Q: The target is a Streptomyces resolvase/invertase-type recombinase catalytic domain-containing protein.

Target sequence: MTAPPPLAYIYDRCVTSNPALLDLRLAACTEYLAEQGWHGAGRFVDFGDDALTKGPRPEFDAMLRAMREAAGRERVCLVYDWGRLSHDLDHRQKFTDAVLATGAWLTTVGGQTVRAGAVPDGRLTAGPVIV

Starting minibinder: MYRLYFVFYLLKDLKNRKKPKYYEIEQDFDAPPSGALEEALRIIRESLKDFPGAYRFYSVREI

Folding the sequences together gives this model.
């Protein structure tokens, strides 16, 4: 048998009580994973304003737990856009790193993927400084 | 149709005196051959707004 398709975990963070916007984003994620031939492994939605939310993200944490329990399968965290992880860039980095630490990768519905990169710890040269 | 691949690190890691971690971004995009490099560089710049950092290597391949 060929390798099974990736397990896709949809994540969203809703900062409003408007269910129509959330429904549209979740539908886009569902359509995207179907287009890719991926297996839907769950939808995880946290509610709260990033600027006002001080507590844990229980649904994000549940997603990470499910991903760790499915180790051995290819797993992908699917978000509508990177802002669904957080619009605060420091928190976005933290949440991205948490997904990567499970061995999974991330993608948006636009098809931009993020993976843990190889560390080029070779010869140090005066590498380019990029703006 | 082209495939952009690039490796980058986050500026936050250098500011915190951490050894930088590298990340890979991949994105397929459509452009005429004469504009493929320009579009790839634009995507890199936009991506680095989402993940503030600096790229180390990139490639653009026709697919």
């Amino acid at each position: 048998m060929t390798a099974p398709p990736p397990l896709a975990y949809i994540y969203d963070r809703c900062v409003t009580s408007n269910p129509a916007l959330l429904d549209l984003r979740l539908a886009a994620c569902t359509e995207y994973l179907a287009e890719q031939g991926w297996h839907g492994a769950g939808r995880f939605v946290d509610f709260g304003d990033d600027a006002l939310t001080k507590g844990p993200r229980p649904e994000f944490d549940a997603m990470l737990r499910a991903m760790r329990e499915a180790a051995g399968r290819e797993r992908v965290c699917l978000v509508y856009d990177w802002g669904r992880l957080s619009h605060d860039l420091d928190h976005r980095q933290k949440f991205t790193d948490a997904v990567l630490a499970t061995g999974a990768w991330l993608t948006t519905v636009g098809g931009q993927t993020v993976r843990a990169g190889a560390v080029p710890d070779g010869r140090l040269t005066a590498g380019p400084v990029i703006v | 149709m082209y495939r952009l691949y690039f490796v980058f690190y986050l500026l936050k890691d250098l500011k915190n005196r951490k050894k930088p971690k590298y990340y890979e971004i991949e994105q397929d995009f459509d452009a005429p051959p004469s504009g493929a490099l320009e579009e790839a560089l634009r995507i890199i710049r936009e991506s680095l707004k989402d993940f503030p950092g600096a790229y180390r290597f990139y490639s653009v391949r026709e697919i």

A: Every structure and outcome here is computed, not measured in an assay.

Q: Does changing binder Asp50 to Gln enhance affinity?

A: Yes, predicted affinity is enhanced. In the binder's second helix, both residues rest against target Trp82 and make a backbone hydrogen bond to target Arg92. Gln replaces the salt bridge to that arginine with a hydrogen bond, so a neutral amide may sit more comfortably beside the aromatic ring. This design becomes the parent for further substitutions.

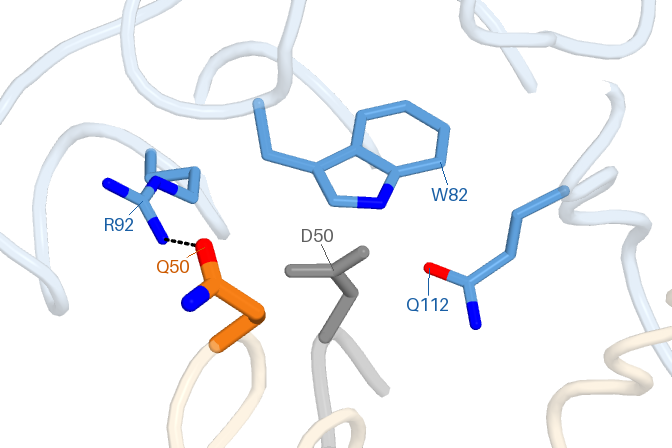
Binder Asp50 to Gln, with the old side chain gray, the new one orange, and target Trp82, Arg92 and Gln112 blue. The close-ups each come from a single predicted structure, whose polar contacts are dashed; the description keeps to bonds found in a majority of the models.

Q: I only have budget for improvements. Does Glu24 to Lys qualify?

A: It doesn't; predicted binding goes down. This second-strand position keeps its backbone pairing with target Arg115 but loses a salt bridge to target Arg123. A positive charge is probably unwelcome near two arginines.

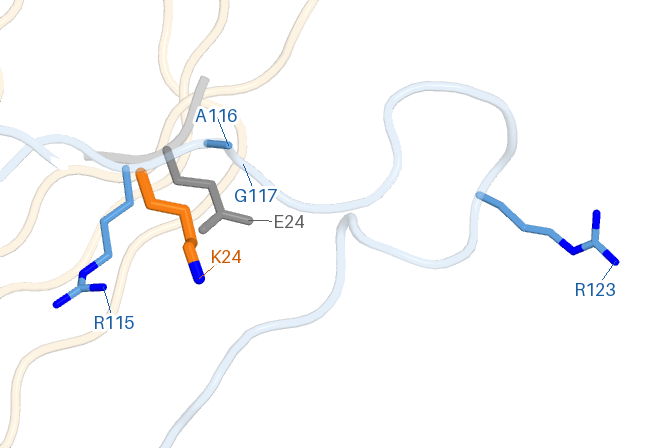
Glu24 to Lys, with target Arg115, Gly117 and Arg123.

Q: Evaluate Leu10 to Ser with Phe57 to Ser: better, worse or equivalent?

A: A worse binder, as modelled. In the first strand, Ser10 hydrogen-bonds to target Gln93 where Leu packed against it. In the third, Ser57 gives up the ring's contact with target Leu124 and only grazes Ala126. Lost nonpolar surface at either position could be responsible.

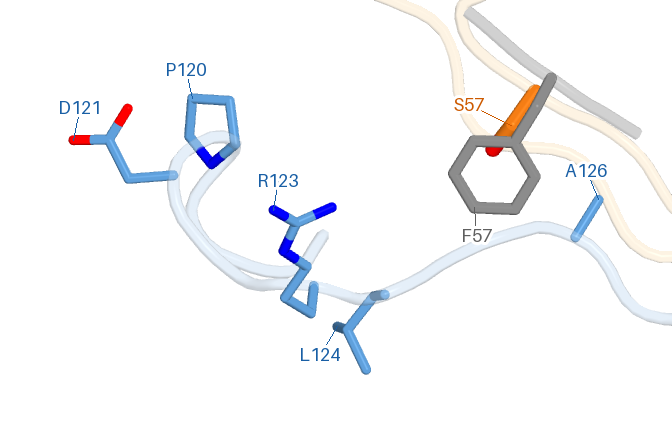
Phe57 to Ser, with target Leu124 and Ala126.

Q: Does Glu26 to Asp show enhanced affinity over the parent?

A: No, predicted affinity is diminished. The second strand's backbone bonds to target Thr113 survive, but the salt bridge to target Arg123 goes, presumably because Asp is too short. A new contact between binder Tyr58 and target Pro128 does not make up for it.

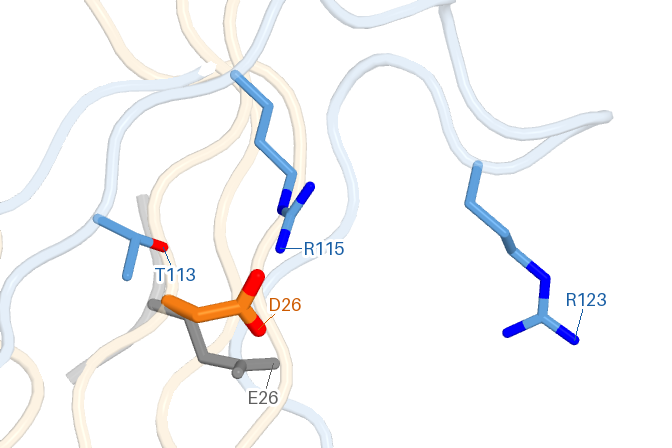
Glu26 to Asp, with target Thr113, Arg115 and Arg123.

Q: Is Phe51 to Ser with Arg56 to Leu worth funding?

A: It isn't; predicted binding drops sharply, and no reliable bound arrangement emerges. The parent's loop residue Phe51 nestles among target Trp82, Arg92, Thr96 and Val114, a site Ser could hardly fill. Third-strand Arg56 has no consistent target partner, but its replacement may matter too.

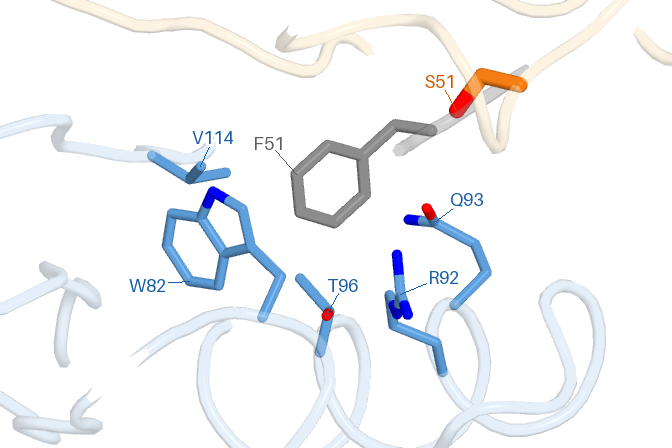
Phe51 to Ser laid onto the parent's pose, with target Trp82, Arg92, Thr96 and Val114.

Q: How does Gln27 to Lys with Gln50 to Asp compare?

A: A far worse binder in the prediction, which cannot place it with confidence. Asp50 merely restores the starting residue, so the evidence points to Lys27. The parent's second-strand Gln27 lies against target Gln112 and hydrogen-bonds to it, an amide pairing Lys probably cannot reproduce.

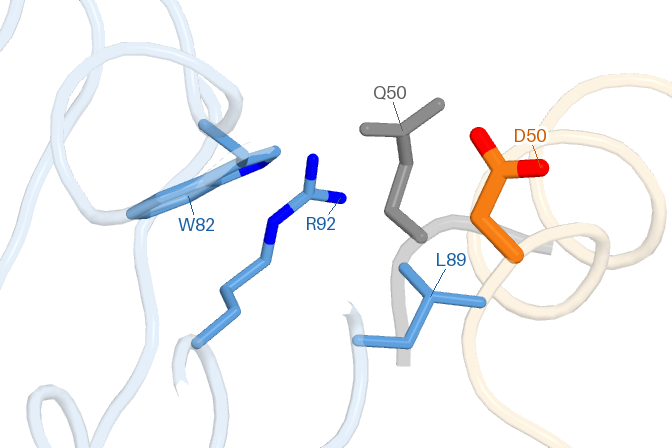
Gln50 to Asp laid onto the parent's pose, with target Trp82, Leu89 and Arg92.

Q: Does Tyr23 to Leu with Val60 to Trp enhance affinity?

A: No, predicted affinity is greatly diminished, and the binder's placement is uncertain. Second-strand Tyr23 hydrogen-bonds to Gln93 and Asp97 on a target helix and leans on its Leu100; a leucine side chain cannot make those bonds. Binder Val60 only brushes target Ile130, though a bulky Trp could cause its own trouble.

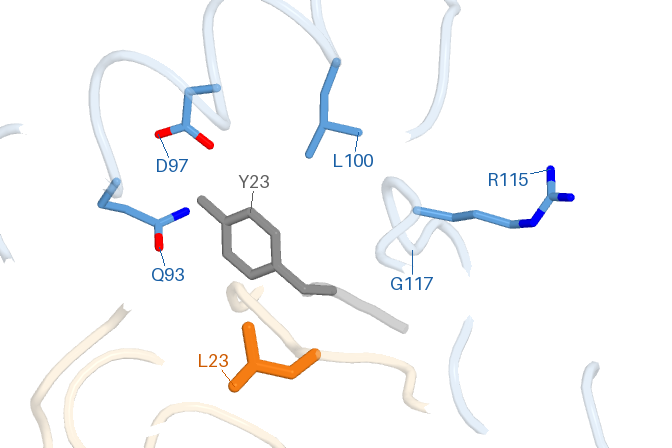
Tyr23 to Leu laid onto the parent's pose, with target Gln93, Asp97 and Leu100.

Q: Does Leu10 to Phe with Gln50 to Asp qualify for my budget?

A: It qualifies; predicted binding goes up. Phe10 lies against target Gln93 as Leu did, and Asp50 regains its salt bridge to target Arg92. Binder Asp13 gains a hydrogen bond to target Gln93, while binder Tyr22 loses packing against target Gly117. Only Phe10 distinguishes this design from the start, so it earns the credit, perhaps through its broader surface. This is the new parent.

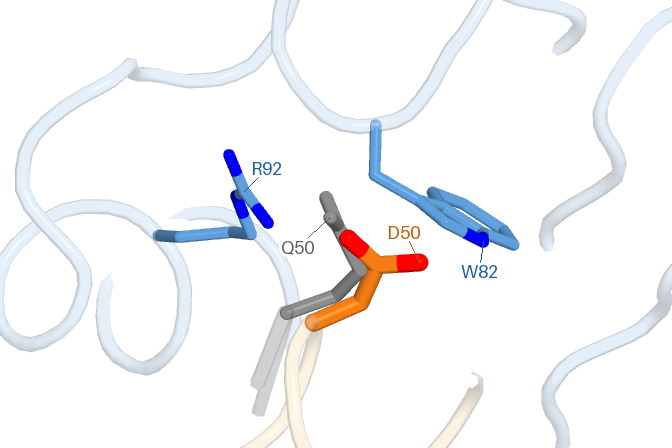
Gln50 to Asp, with target Trp82 and Arg92.

Q: Evaluate Ser59 to Lys: better, worse or equivalent?

A: A worse binder, by prediction. Neither residue holds a steady target contact from this third-strand position. Contacts rearrange elsewhere: binder Tyr22 and Tyr23 gain some, but binder Lys12 loses its salt bridge to target Asp90 and binder Ile25 leaves target Val114. The effect appears indirect.

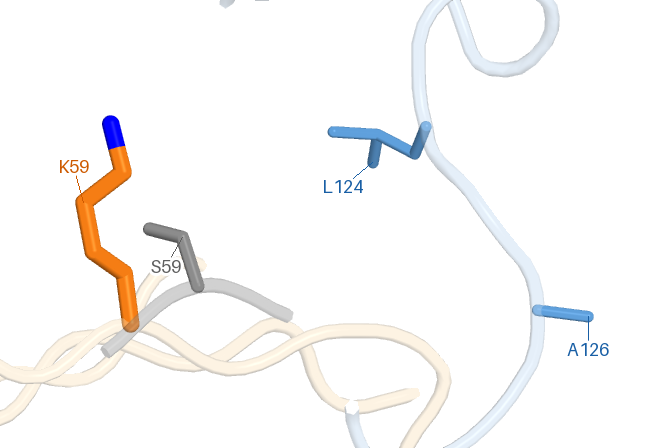
Ser59 to Lys, with target Leu124 and Ala126.

Q: Is affinity enhanced by Phe10 to Ile with Leu11 to Lys?

A: No, computed affinity is much diminished. Ile10 still meets target Gln93, and position 11, in the first helix, has no lasting target contact either way. Binder Asp13 loses its bond to target Gln93 and binder Tyr23 its packing against target Asp97, although binder Tyr22 gains loop contacts. Either substitution might disturb the local structure.

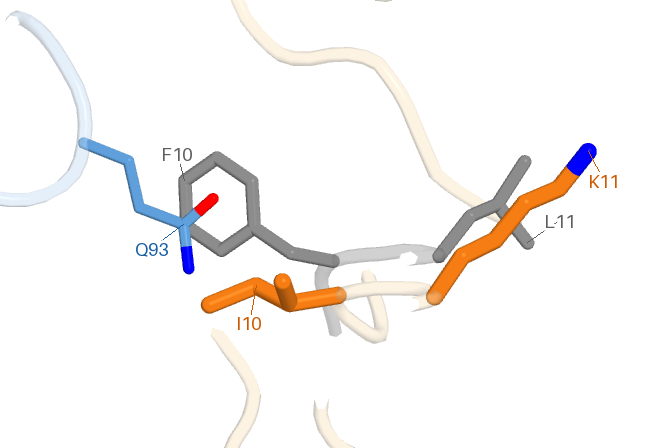
Phe10 to Ile and Leu11 to Lys, with target Gln93.

Q: Does Leu48 to Asp with Phe51 to Ile merit the expense?

A: It doesn't; predicted binding falls steeply. In the second helix, Asp48 loses Leu's contact with target Val131. Ile51 only skims target Gln112, whereas Phe engaged target Trp82, Arg92 and Val114. Binder Ile25 and Phe57 lose packing too, suggesting a widespread loosening of hydrophobic contacts.

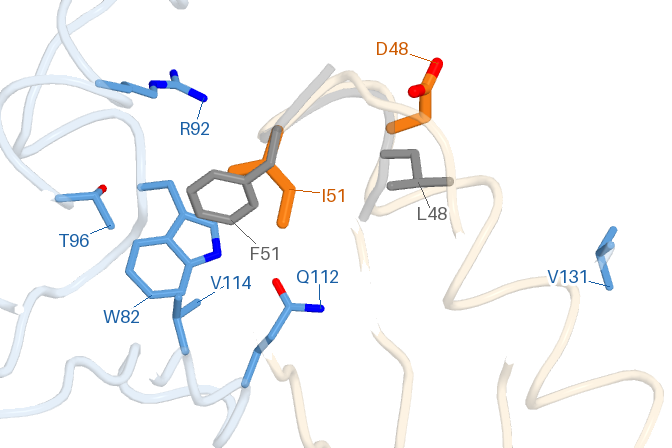
Phe51 to Ile and Leu48 to Asp, with target Trp82, Arg92, Val114 and Val131.

Q: Is Leu41 to Val with Tyr58 to Phe better, worse or equivalent?

A: Far worse, as predicted. Third-strand Tyr58 rests on target Ala126 and Pro128, while Phe scarcely reaches the alanine. Position 41 has no regular target contact, but Val may weaken the second helix. The two effects cannot be separated.

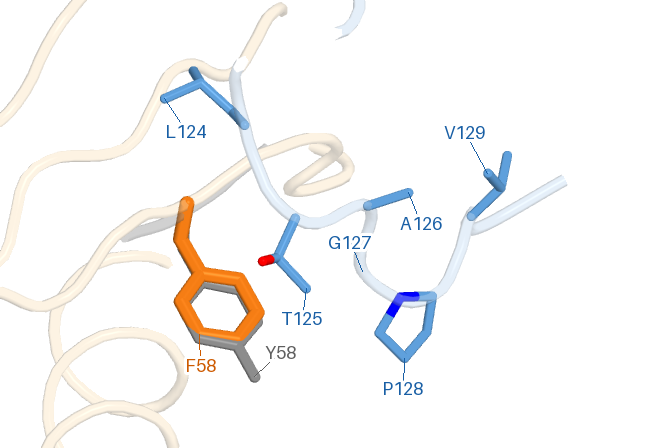
Tyr58 to Phe, with target Ala126 and Pro128.

Q: Does Arg56 to Tyr show enhanced affinity?

A: No, predicted affinity is greatly diminished, with no dependable model of the complex. Binder Arg56 has no stable target partner, so contacts do not explain this. Its charge or its role in the binder's fold may matter.

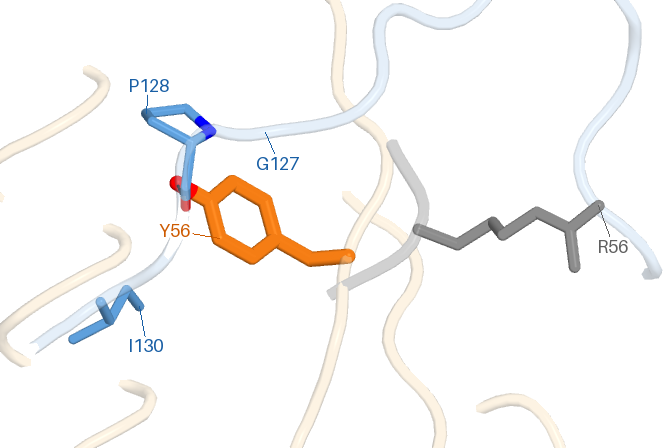
Arg56 to Tyr, with target Gly127, Pro128 and Ile130.

Q: Does Glu24 to Tyr with Tyr55 to Leu qualify?

A: It doesn't; modelled binding goes far down. Tyr24 keeps the backbone pairing with target Arg115 but leans on that residue instead of target Gly117. Third-strand Leu55 makes only glancing contacts where Tyr covered target Pro128 and Val129. The binder shifts, and its Phe57 leaves target Leu124. Either substitution could contribute.

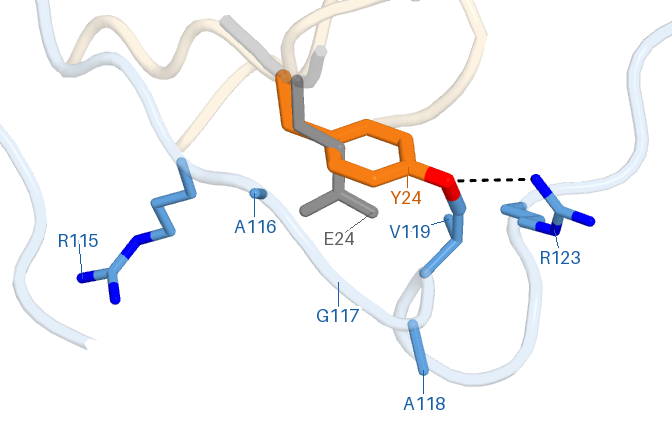
Glu24 to Tyr, with target Arg115 and Gly117.

Q: Evaluate Phe10 to Lys against the parent.

A: A far worse binder, as computed. Lys still touches target Gln93 and adds a salt bridge to target Asp97, but binder Lys21 loses its own bridge to that aspartate. The binder moves, and its Asp13 lets go of target Gln93. The new charge seems to displace existing interactions.

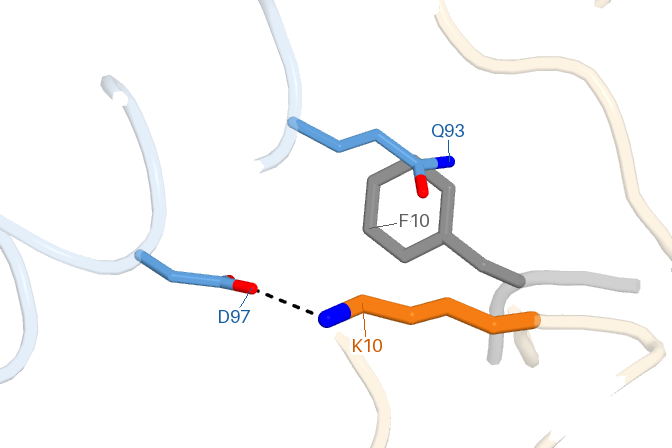
Phe10 to Lys, with target Gln93 and Asp97.

Q: Does Glu24 to Thr with Asp50 to Gln enhance affinity?

A: Yes, predicted affinity is enhanced. Thr24 extends the backbone pairing from target Arg115 to Gly117, hydrogen-bonds to the backbone of target Gly117 and Val119, and nestles against that valine. A short, strand-favoring side chain with a hydroxyl plausibly suits this loop. Binder Val7 now meets target Ala118, and binder Tyr58 pairs with target Thr125. Gln50 again trades its salt bridge for a hydrogen bond; since that helps by itself in the starting design, Thr's share is uncertain. Both substitutions carry forward.

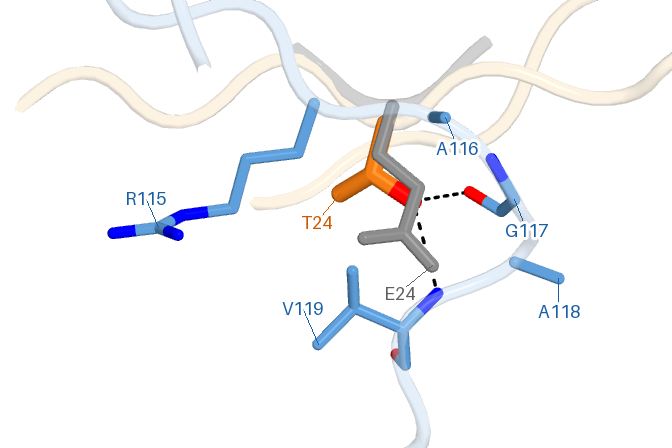
Glu24 to Thr, with target Arg115, Gly117 and Val119.

Q: Does Thr24 to Phe earn a place in the budget?

A: It doesn't; expected binding goes down. Phe pairs with and lies against target Arg115 but forfeits the bonds to target Gly117 and Val119. Binder Val7 and Tyr55 also lose packing. A large ring without a hydroxyl seems unable to hold this loop as Thr does.

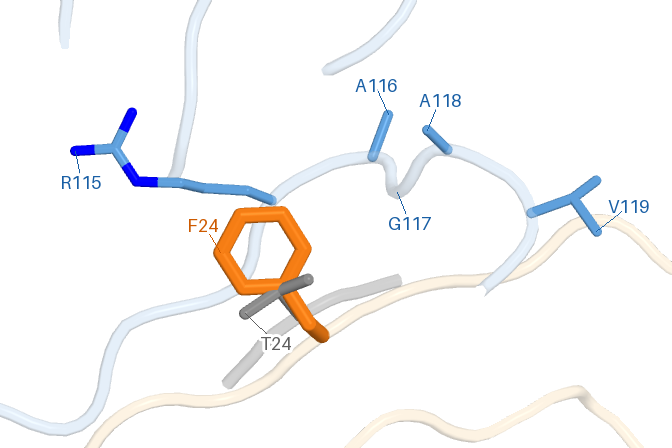
Thr24 to Phe, with target Arg115, Gly117 and Val119.

Q: Evaluate Phe51 to Val with Tyr58 to Phe.

A: A far worse binder in the model, with no trustworthy placement. Val is probably too small to replace Phe against target Trp82, Arg92 and Val114. Binder Tyr58 pairs with and rests on target Thr125 in the parent, and removing its hydroxyl may also cost something.

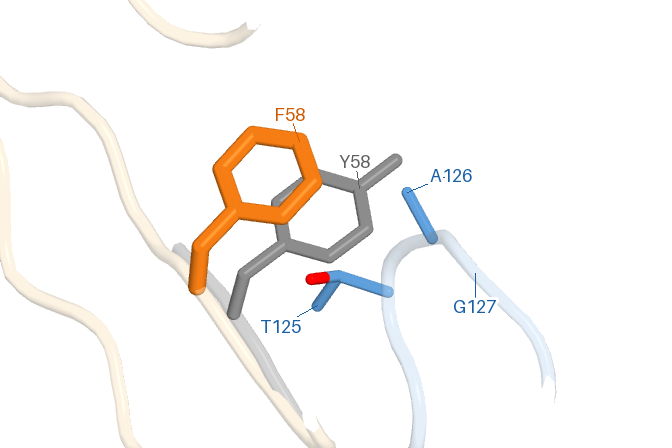
Tyr58 to Phe, with target Thr125, Ala126 and Gly127.

Q: Does Tyr22 to Phe with Arg56 to Tyr enhance affinity?

A: No, predicted affinity is much diminished, and the bound arrangement is unresolved. The parent's loop residue Tyr22 bonds to target Gly117 through its backbone, which Phe could in principle retain. Binder Arg56 only grazes target Ala126 and Gly127, yet Tyr there is damaging by itself in an earlier parent, making it the likelier cause.

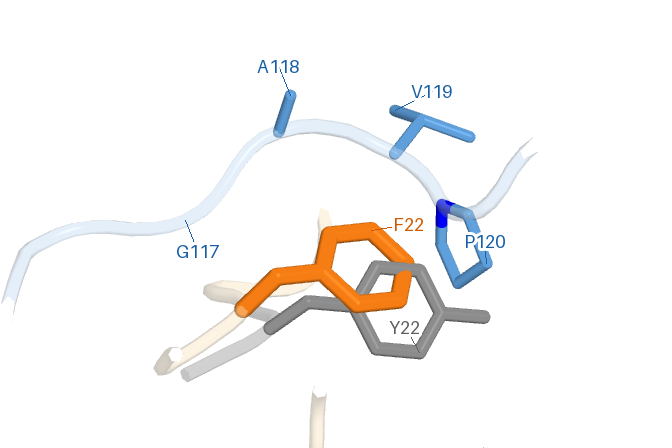
Tyr22 to Phe, with target Gly117, Ala118 and Val119.

Q: Which design comes out best overall?

A: The one carrying Leu10 to Phe, Glu24 to Thr and Asp50 to Gln. It is predicted to bind far better than the start, with a confidently modelled interface.

Its sequence: MYRLYFVFYFLKDLKNRKKPKYYTIEQDFDAPPSGALEEALRIIRESLKQFPGAYRFYSVREI

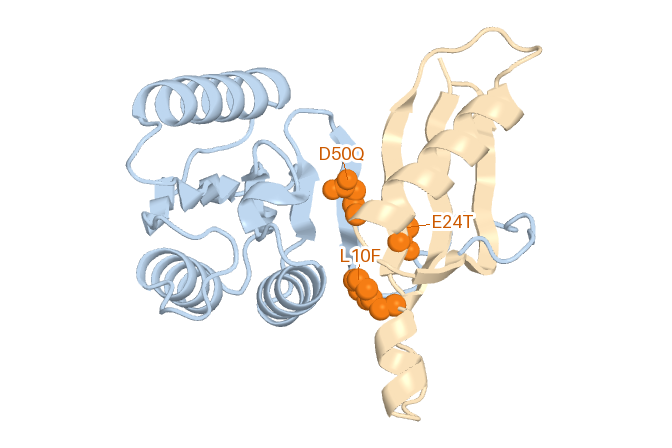
The final complex, with the target pale blue, the binder pale orange, and side chains that differ from the start as orange spheres.

Q: What does this target want from a binder?

A: The predictions favor a binder strand, around positions 22 to 27, whose backbone pairs with target Thr113, Arg115 and Gly117. Along it they favor a small hydroxyl-bearing Thr24, Glu over Asp at 26, and the Gln27 amide facing target Gln112.

Against the target's helices they favor aromatics: binder Phe10 on target Gln93, binder Tyr23 at target Asp97 and Leu100, and binder Phe51 by target Trp82 and Arg92, with neutral binder Gln50 alongside. Binder Tyr55, Phe57 and Tyr58 cover the target loop from Leu124 to Pro128. Apart from Phe10, the evidence for these rings comes from paired substitutions.

The predictions disfavor shrinking those aromatics, placing Lys at binder positions 10, 24, 27 or 59, and putting a ring at 24 or 56. They also favor keeping binder Arg56, despite its faint contact with the target.